The target is a bacterial cupin type-2 domain-containing protein.

Target sequence: MDPKHGNLFADVPVGAPDEIFQPLLERKGLKIERIISNGQASPPGFWYDSPQDEWVMVVSGSAGIECEGDTAPRVMRPGDWLHVPAHCRHRVAWTDGGEPTVWLAVHCDAA

Starting nanobody, numbered sequentially along the chain: QVQLVESGGGLVQAGGSLRLSCAASGSTSSIQVEGWYRQAPGKQRELVAAIRKGGLPGYADSVKGRFTLSRDNAKNTVYLQMNSLKPEDTAVYYCNVRGYGGYWGQGTQVTVSS

Predicted starting complex, target first:
Amino acid sequence: MDPKHGNLFADVPVGAPDEIFQPLLERKGLKIERIISNGQASPPGFWYDSPQDEWVMVVSGSAGIECEGDTAPRVMRPGDWLHVPAHCRHRVAWTDGGEPTVWLAVHCDAA
Amino acid sequence: QVQLVESGGGLVQAGGSLRLSCAASGSTSSIQVEGWYRQAPGKQRELVAAIRKGGLPGYADSVKGRFTLSRDNAKNTVYLQMNSLKPEDTAVYYCNVRGYGGYWGQGTQVTVSS
Repeated sequence: MDPKHGNLFADVPVGAPDEIFQPLLERKGLKIERIISNGQASPPGFWYDSPQDEWVMVVSGSAGIECEGDTAPRVMRPGDWLHVPAHCRHRVAWTDGGEPTVWLAVHCDAA
Repeated sequence: QVQLVESGGGLVQAGGSLRLSCAASGSTSSIQVEGWYRQAPGKQRELVAAIRKGGLPGYADSVKGRFTLSRDNAKNTVYLQMNSLKPEDTAVYYCNVRGYGGYWGQGTQVTVSS
């Protein structure tokens, strides 16, 4: 298997109309991906639900993540991370309106 | 590049059912999110249902319990089963996929008569 490398800040489109999802490493039970948001957020009432754990970090930009049961979105700034356990429903309440938000997300099988 | 072909739209009486299909071809291994949007005349396009690769489907409140999103991995096809249709479901329905870029189908008309 040949080594691969990259930079999370390379080729970050500004103003893309849809979020961009780029797997960096994917194998059974594990996915590491870069996500790029340009102001996109989850529509009202929409919740993600995954059988895998997710560890997600904001690398640049900013966002608000709401987990089911929260009273308000959790504000995420560069360097902030959040572990979302399997089947914990969550949504992106907002992403930065003035610059792209770059996320690093790790999905792995639950214990 | 990904090409999307929608089918299954048409005219149906209120209370009826339709099944929309979206067949993907091309660089389909890059797809990470798949879903359906709709746009009624004079309205903004709205998300109806979506699924992330490996996740469970999510639905807009207006369609929960009536619509079901499913996927046939062998055919690279996503389905939207629409039951108990209402006149307010009348719209052009668009398939959308996202990964390294975003791709949209041409749209398929759904008309629900009272």

All structures and binding effects described here are computed estimates, and none has been tested by experiment.

## Step 1: Q32I

The binder's Q32, in CDR1, rested on the target's F21 and P23 and hydrogen-bonded to its K31. The predicted interaction of the Q32I variant lost strength against the starting design, which remained the current lead. Isoleucine kept only the F21 contact. It has no polar tip to offer K31, which probably contributed to the loss.

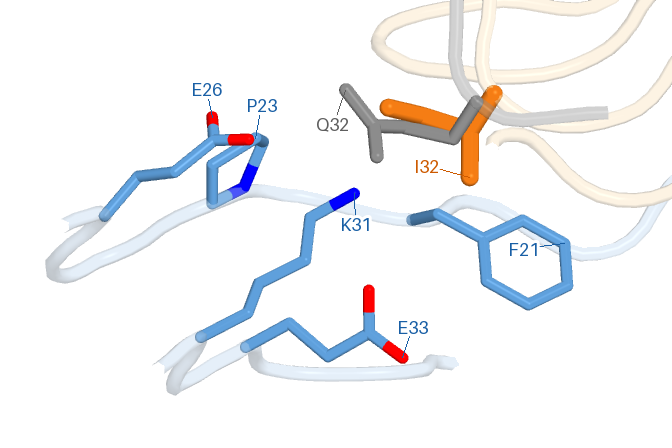
Q32I near the target's F21, P23 and K31, with the old side chain gray, the new one orange and target residues blue. Here and below, any dashes link polar atoms that lie close in one sampled model; the description keeps to bonds found in a majority of the models.

## Step 2: L56F

In CDR2, L56 lay against the target's D49 and made a backbone hydrogen bond with it. L56F left the modeled stability of the complex about unchanged and was not kept. Phenylalanine preserved the bond and also reached the target's S50, P51 and H87, but touching more surface brought no clear benefit.

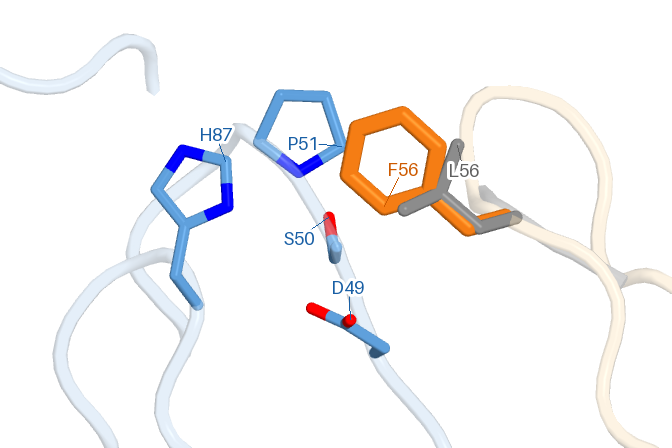
L56F with the target's D49, S50, P51 and H87.

## Step 3: K53E and R98I

The binder's K53 formed a salt bridge with the target's E26, while R98, in CDR3, leaned on the target's D18 and F21. The double variant was predicted to perform far worse than the current lead. No reliable binding arrangement emerged. Both replacements removed a positive charge near an acidic residue, and either could have been responsible.

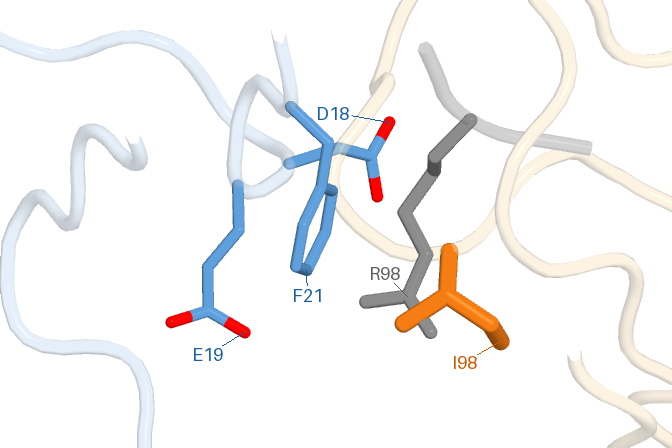
R98I laid onto the earlier design's pose, near the target's D18, E19 and F21.

## Step 4: G55W and Y100V

G55, in CDR2, only grazed the target's D49 and P51, and Y100, in CDR3, sat against its Q22 and P23. Predicted affinity after the two replacements stood above that of the current lead, so both were carried forward.

Tryptophan spread over the target's Y48, D49, S50, P51, H90 and H107 and hydrogen-bonded to S50. Valine made little contact, and the binder lost its K53 salt bridge and the packing of R98 on F21. Filling empty space with a large ring is the likeliest source of the gain, although neither replacement was tested alone.

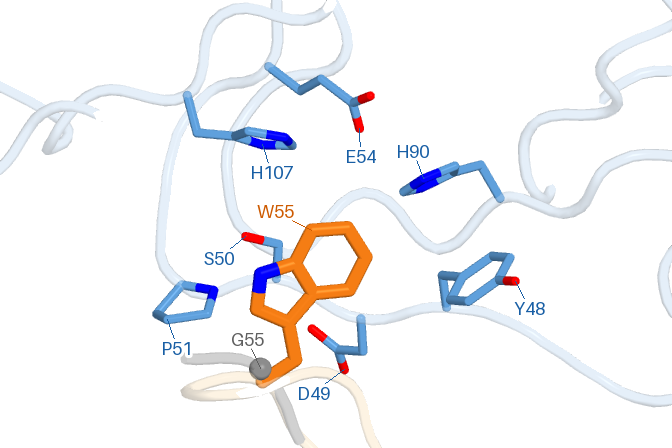
G55W among the target's Y48, D49, S50, P51, H90 and H107.

## Step 5: V33L and L56G

V33, in CDR1, touched the target's F21, and L56 held its D49 through packing and the backbone bond. The variant's computed interaction was much weaker than the current lead's, and it was dropped. L33 still met F21, but G56 lost the bond and the binder shifted. A flexible glycine may have loosened CDR2, though V33L could have shared the blame.

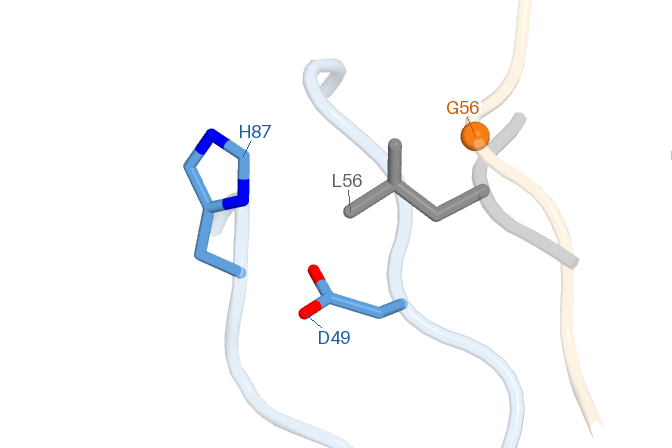
L56G near the target's D49 and H87.

## Step 6: G99P

The backbone of G99, in CDR3, hydrogen-bonded to that of the target's F21. G99P was predicted to destabilize the complex severely, and no dependable pose was found. Proline lacks an amide hydrogen and restricts backbone angles, so it plausibly disrupted this pairing.

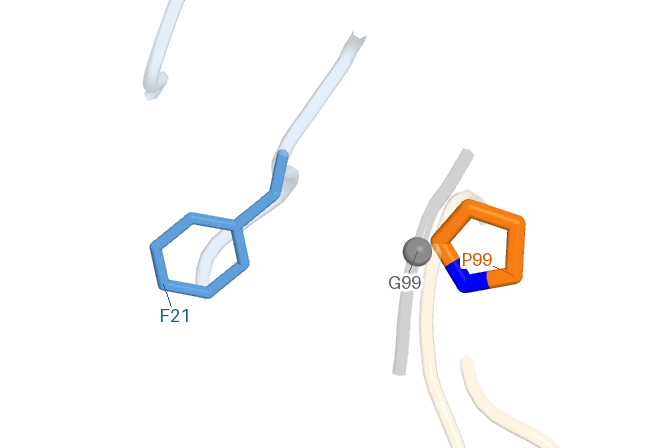
G99P beside the target's F21.

## Step 7: R52Y and G99D

R52, in CDR2, lay on the target's F21 and Y48 and formed a salt bridge with its E33, despite the like charge of nearby K31. G99 supplied the backbone bond to F21. In the model, the variant fared far worse than the current lead.

The binder adopted a different pose, in which Y52 kept the aromatic contacts but lost the salt bridge, and D99 had no lasting contact. Two polar anchors vanished together, so their costs could not be separated.

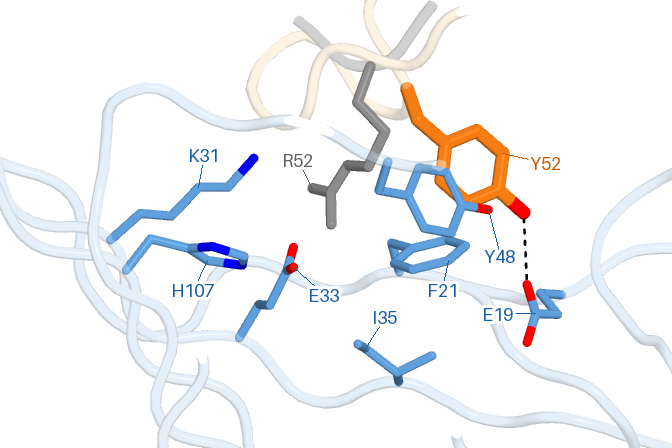
R52Y near the target's F21, K31, E33 and Y48.

## Step 8: G102N

G102, in CDR3, just brushed the target's D18. Expected affinity after G102N fell below that of the current lead. Asparagine packed against D18 and hydrogen-bonded to it, so the contacts did not explain the decline. The loop may have needed glycine's conformational freedom.

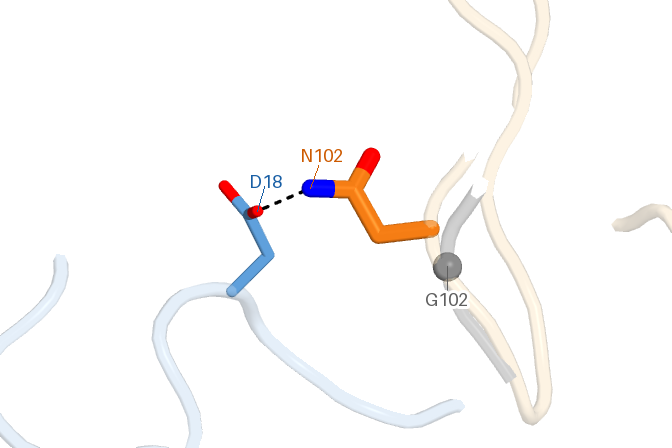
G102N beside the target's D18.

## Step 9: R98K

In the current lead, R98 rested only on the target's D18. The R98K variant gained predicted binding strength and became the current lead. Lysine formed a salt bridge with D18 and restored contact with the target's F21, while the binder's V100 settled on the target's Q22. The slimmer side chain apparently placed the same charge more effectively.

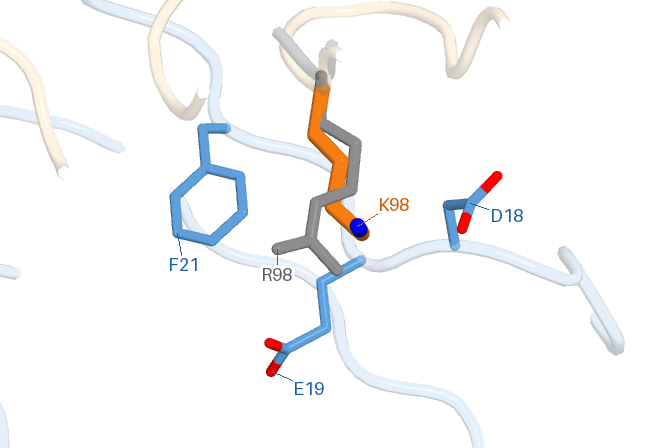
R98K with the target's D18, E19 and F21.

## Step 10: R52Y and G99L

R52 still paired with the target's E33 and lay on its F21 and Y48, and G99 still bonded to the F21 backbone. Together, the replacements greatly destabilized the modeled complex. Y52 added contact with the target's F46 but lost the salt bridge, and L99 found no steady partner. As in step 7, extra ring contact could not be judged apart from the loss of glycine.

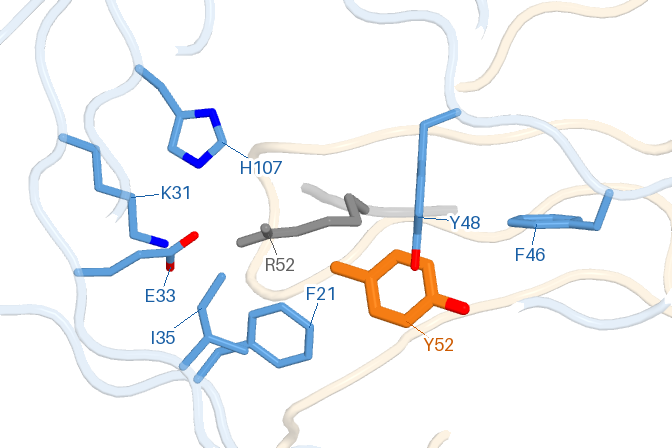
R52Y near the target's F21, E33, F46 and Y48.

## Step 11: R52K and V100L

R52 held its E33 salt bridge and aromatic contacts, and V100 touched the target's Q22. The variant was predicted to perform on par with the current lead, which was retained. K52 kept E33 and F21 but left Y48, L100 stayed on Q22, and K53 regained its bridge to the target's E26. Preserving the charge at 52 may explain the tolerance, although gains and losses could also have canceled.

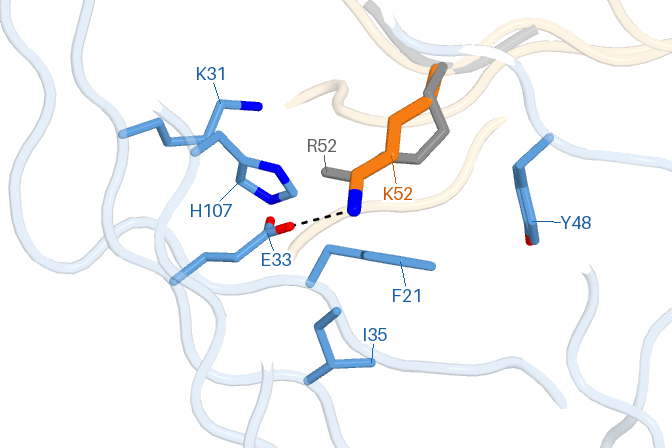
R52K near the target's F21, E33 and Y48.

## Step 12: L56M

L56 packed on the target's D49 and bonded to its backbone. Computed affinity after L56M stood far below that of the current lead. The binder shifted, moving M56 onto the target's Y48 and S50, and binder residues 57, 59 and 61 made new backbone bonds. W55 lost its hold on Y48 and D49 and its hydrogen bond to S50. Since phenylalanine had been tolerated earlier, size was an unlikely cause. Flexible methionine may have failed to keep the loop aligned.

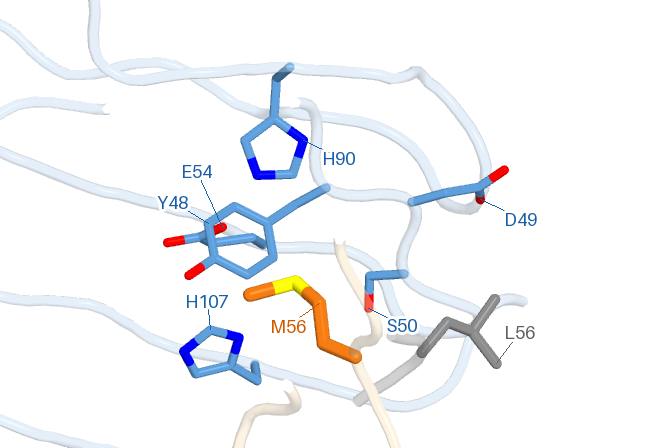
L56M near the target's Y48, D49 and S50, with the old binder laid onto the new pose.

## Step 13: K98M

K98 lay along the target's D18 and F21 and formed a salt bridge with D18. The K98M variant's predicted interaction weakened sharply against the current lead, leaving no trustworthy pose. Methionine resembles lysine in shape but is uncharged, which suggests that the charge mattered. That also fits the result with R98I in step 3.

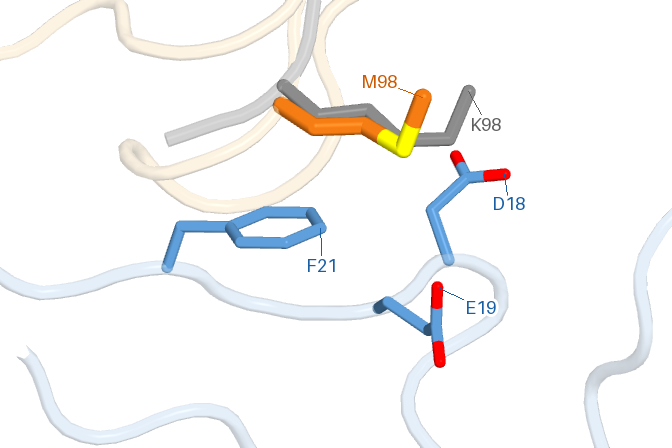
K98M near the target's D18, E19 and F21.

## Step 14: G58R

G58, in CDR2, lightly touched the target's F46 and W47. G58R was predicted to destabilize the complex strongly. Arginine lay across the target's F46, W47 and Y48, but the binder's A50, R52 and W55 lost contact with F46, Y48 and D49, respectively. The long side chain probably crowded out its neighbors.

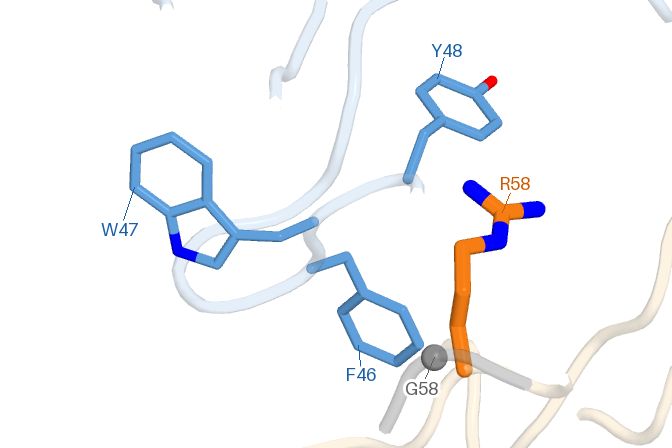
G58R against the target's F46, W47 and Y48.

## Step 15: G58S

The same glycine, skimming the target's F46 and W47, was next replaced with serine. This variant's modeled performance was worse than the current lead's. Serine packed on F46 and hydrogen-bonded to the W47 backbone, while the binder's K64 lost its bond to the backbone of the target's G45. Even a small side chain seemed to disturb the close fit.

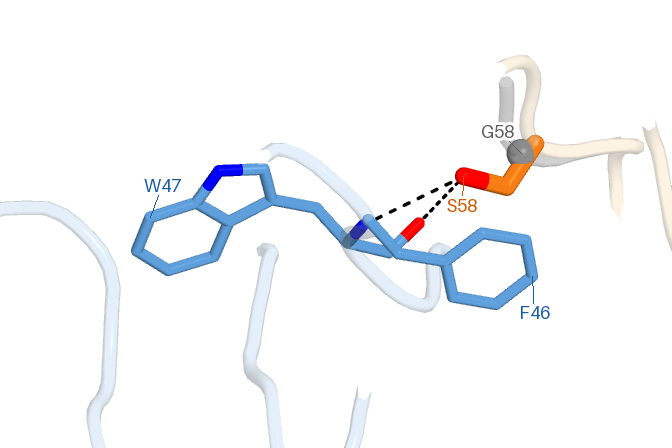
G58S beside the target's F46 and W47.

## Step 16: V33F

V33 rested on the target's F21. Predicted affinity after V33F rose above that of the current lead, and the replacement was kept. Phenylalanine gained no new partner, so the contacts alone did not explain the improvement. Its ring may simply have covered F21 more fully.

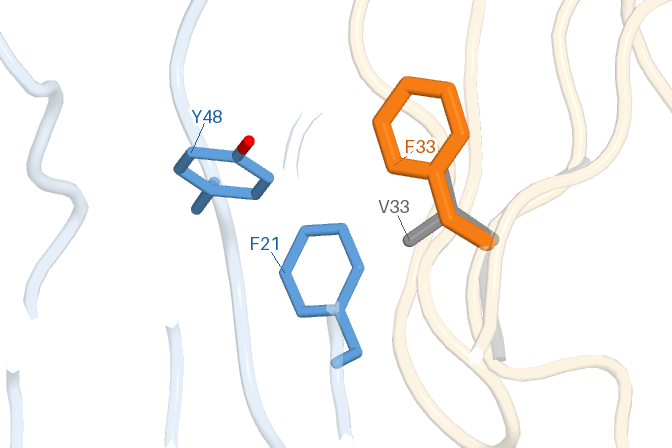
V33F near the target's F21 and Y48.

## What the predictions favor

The best design carried V33F, G55W, R98K and Y100V. It had a confidently modeled interface and was predicted to bind far better than the starting nanobody.

Final sequence: QVQLVESGGGLVQAGGSLRLSCAASGSTSSIQFEGWYRQAPGKQRELVAAIRKGWLPGYADSVKGRFTLSRDNAKNTVYLQMNSLKPEDTAVYYCNVKGVGGYWGQGTQVTVSS

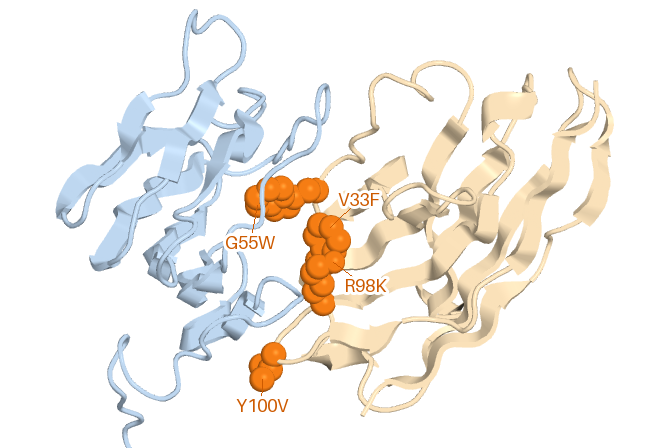
The final complex, with the target pale blue, the binder pale orange and side chains that differ from the start as orange spheres.

Around the target's F21, the predictions favor an aromatic ring at binder position 33, glutamine at 32 to reach K31, and glycine at 99 for backbone pairing. Position 98 appears to need a positive charge facing D18, preferably lysine. Position 52 seems best kept positive for the target's E33, though it was never changed alone.

Along the target's stretch from P43 to P51, they favor tryptophan at 55, leucine or phenylalanine at 56, and glycine at 58. The binder's L47, A50 and K64 also touched this stretch, and its W104 met D18, but none was varied. Position 100 appeared permissive, and the K53 salt bridge dispensable.

The changes to avoid are removing the charge at 98, placing methionine or probably glycine at 56, and adding side chains at 58, 99 or 102. New contacts often failed to help, especially when they came at the expense of existing ones.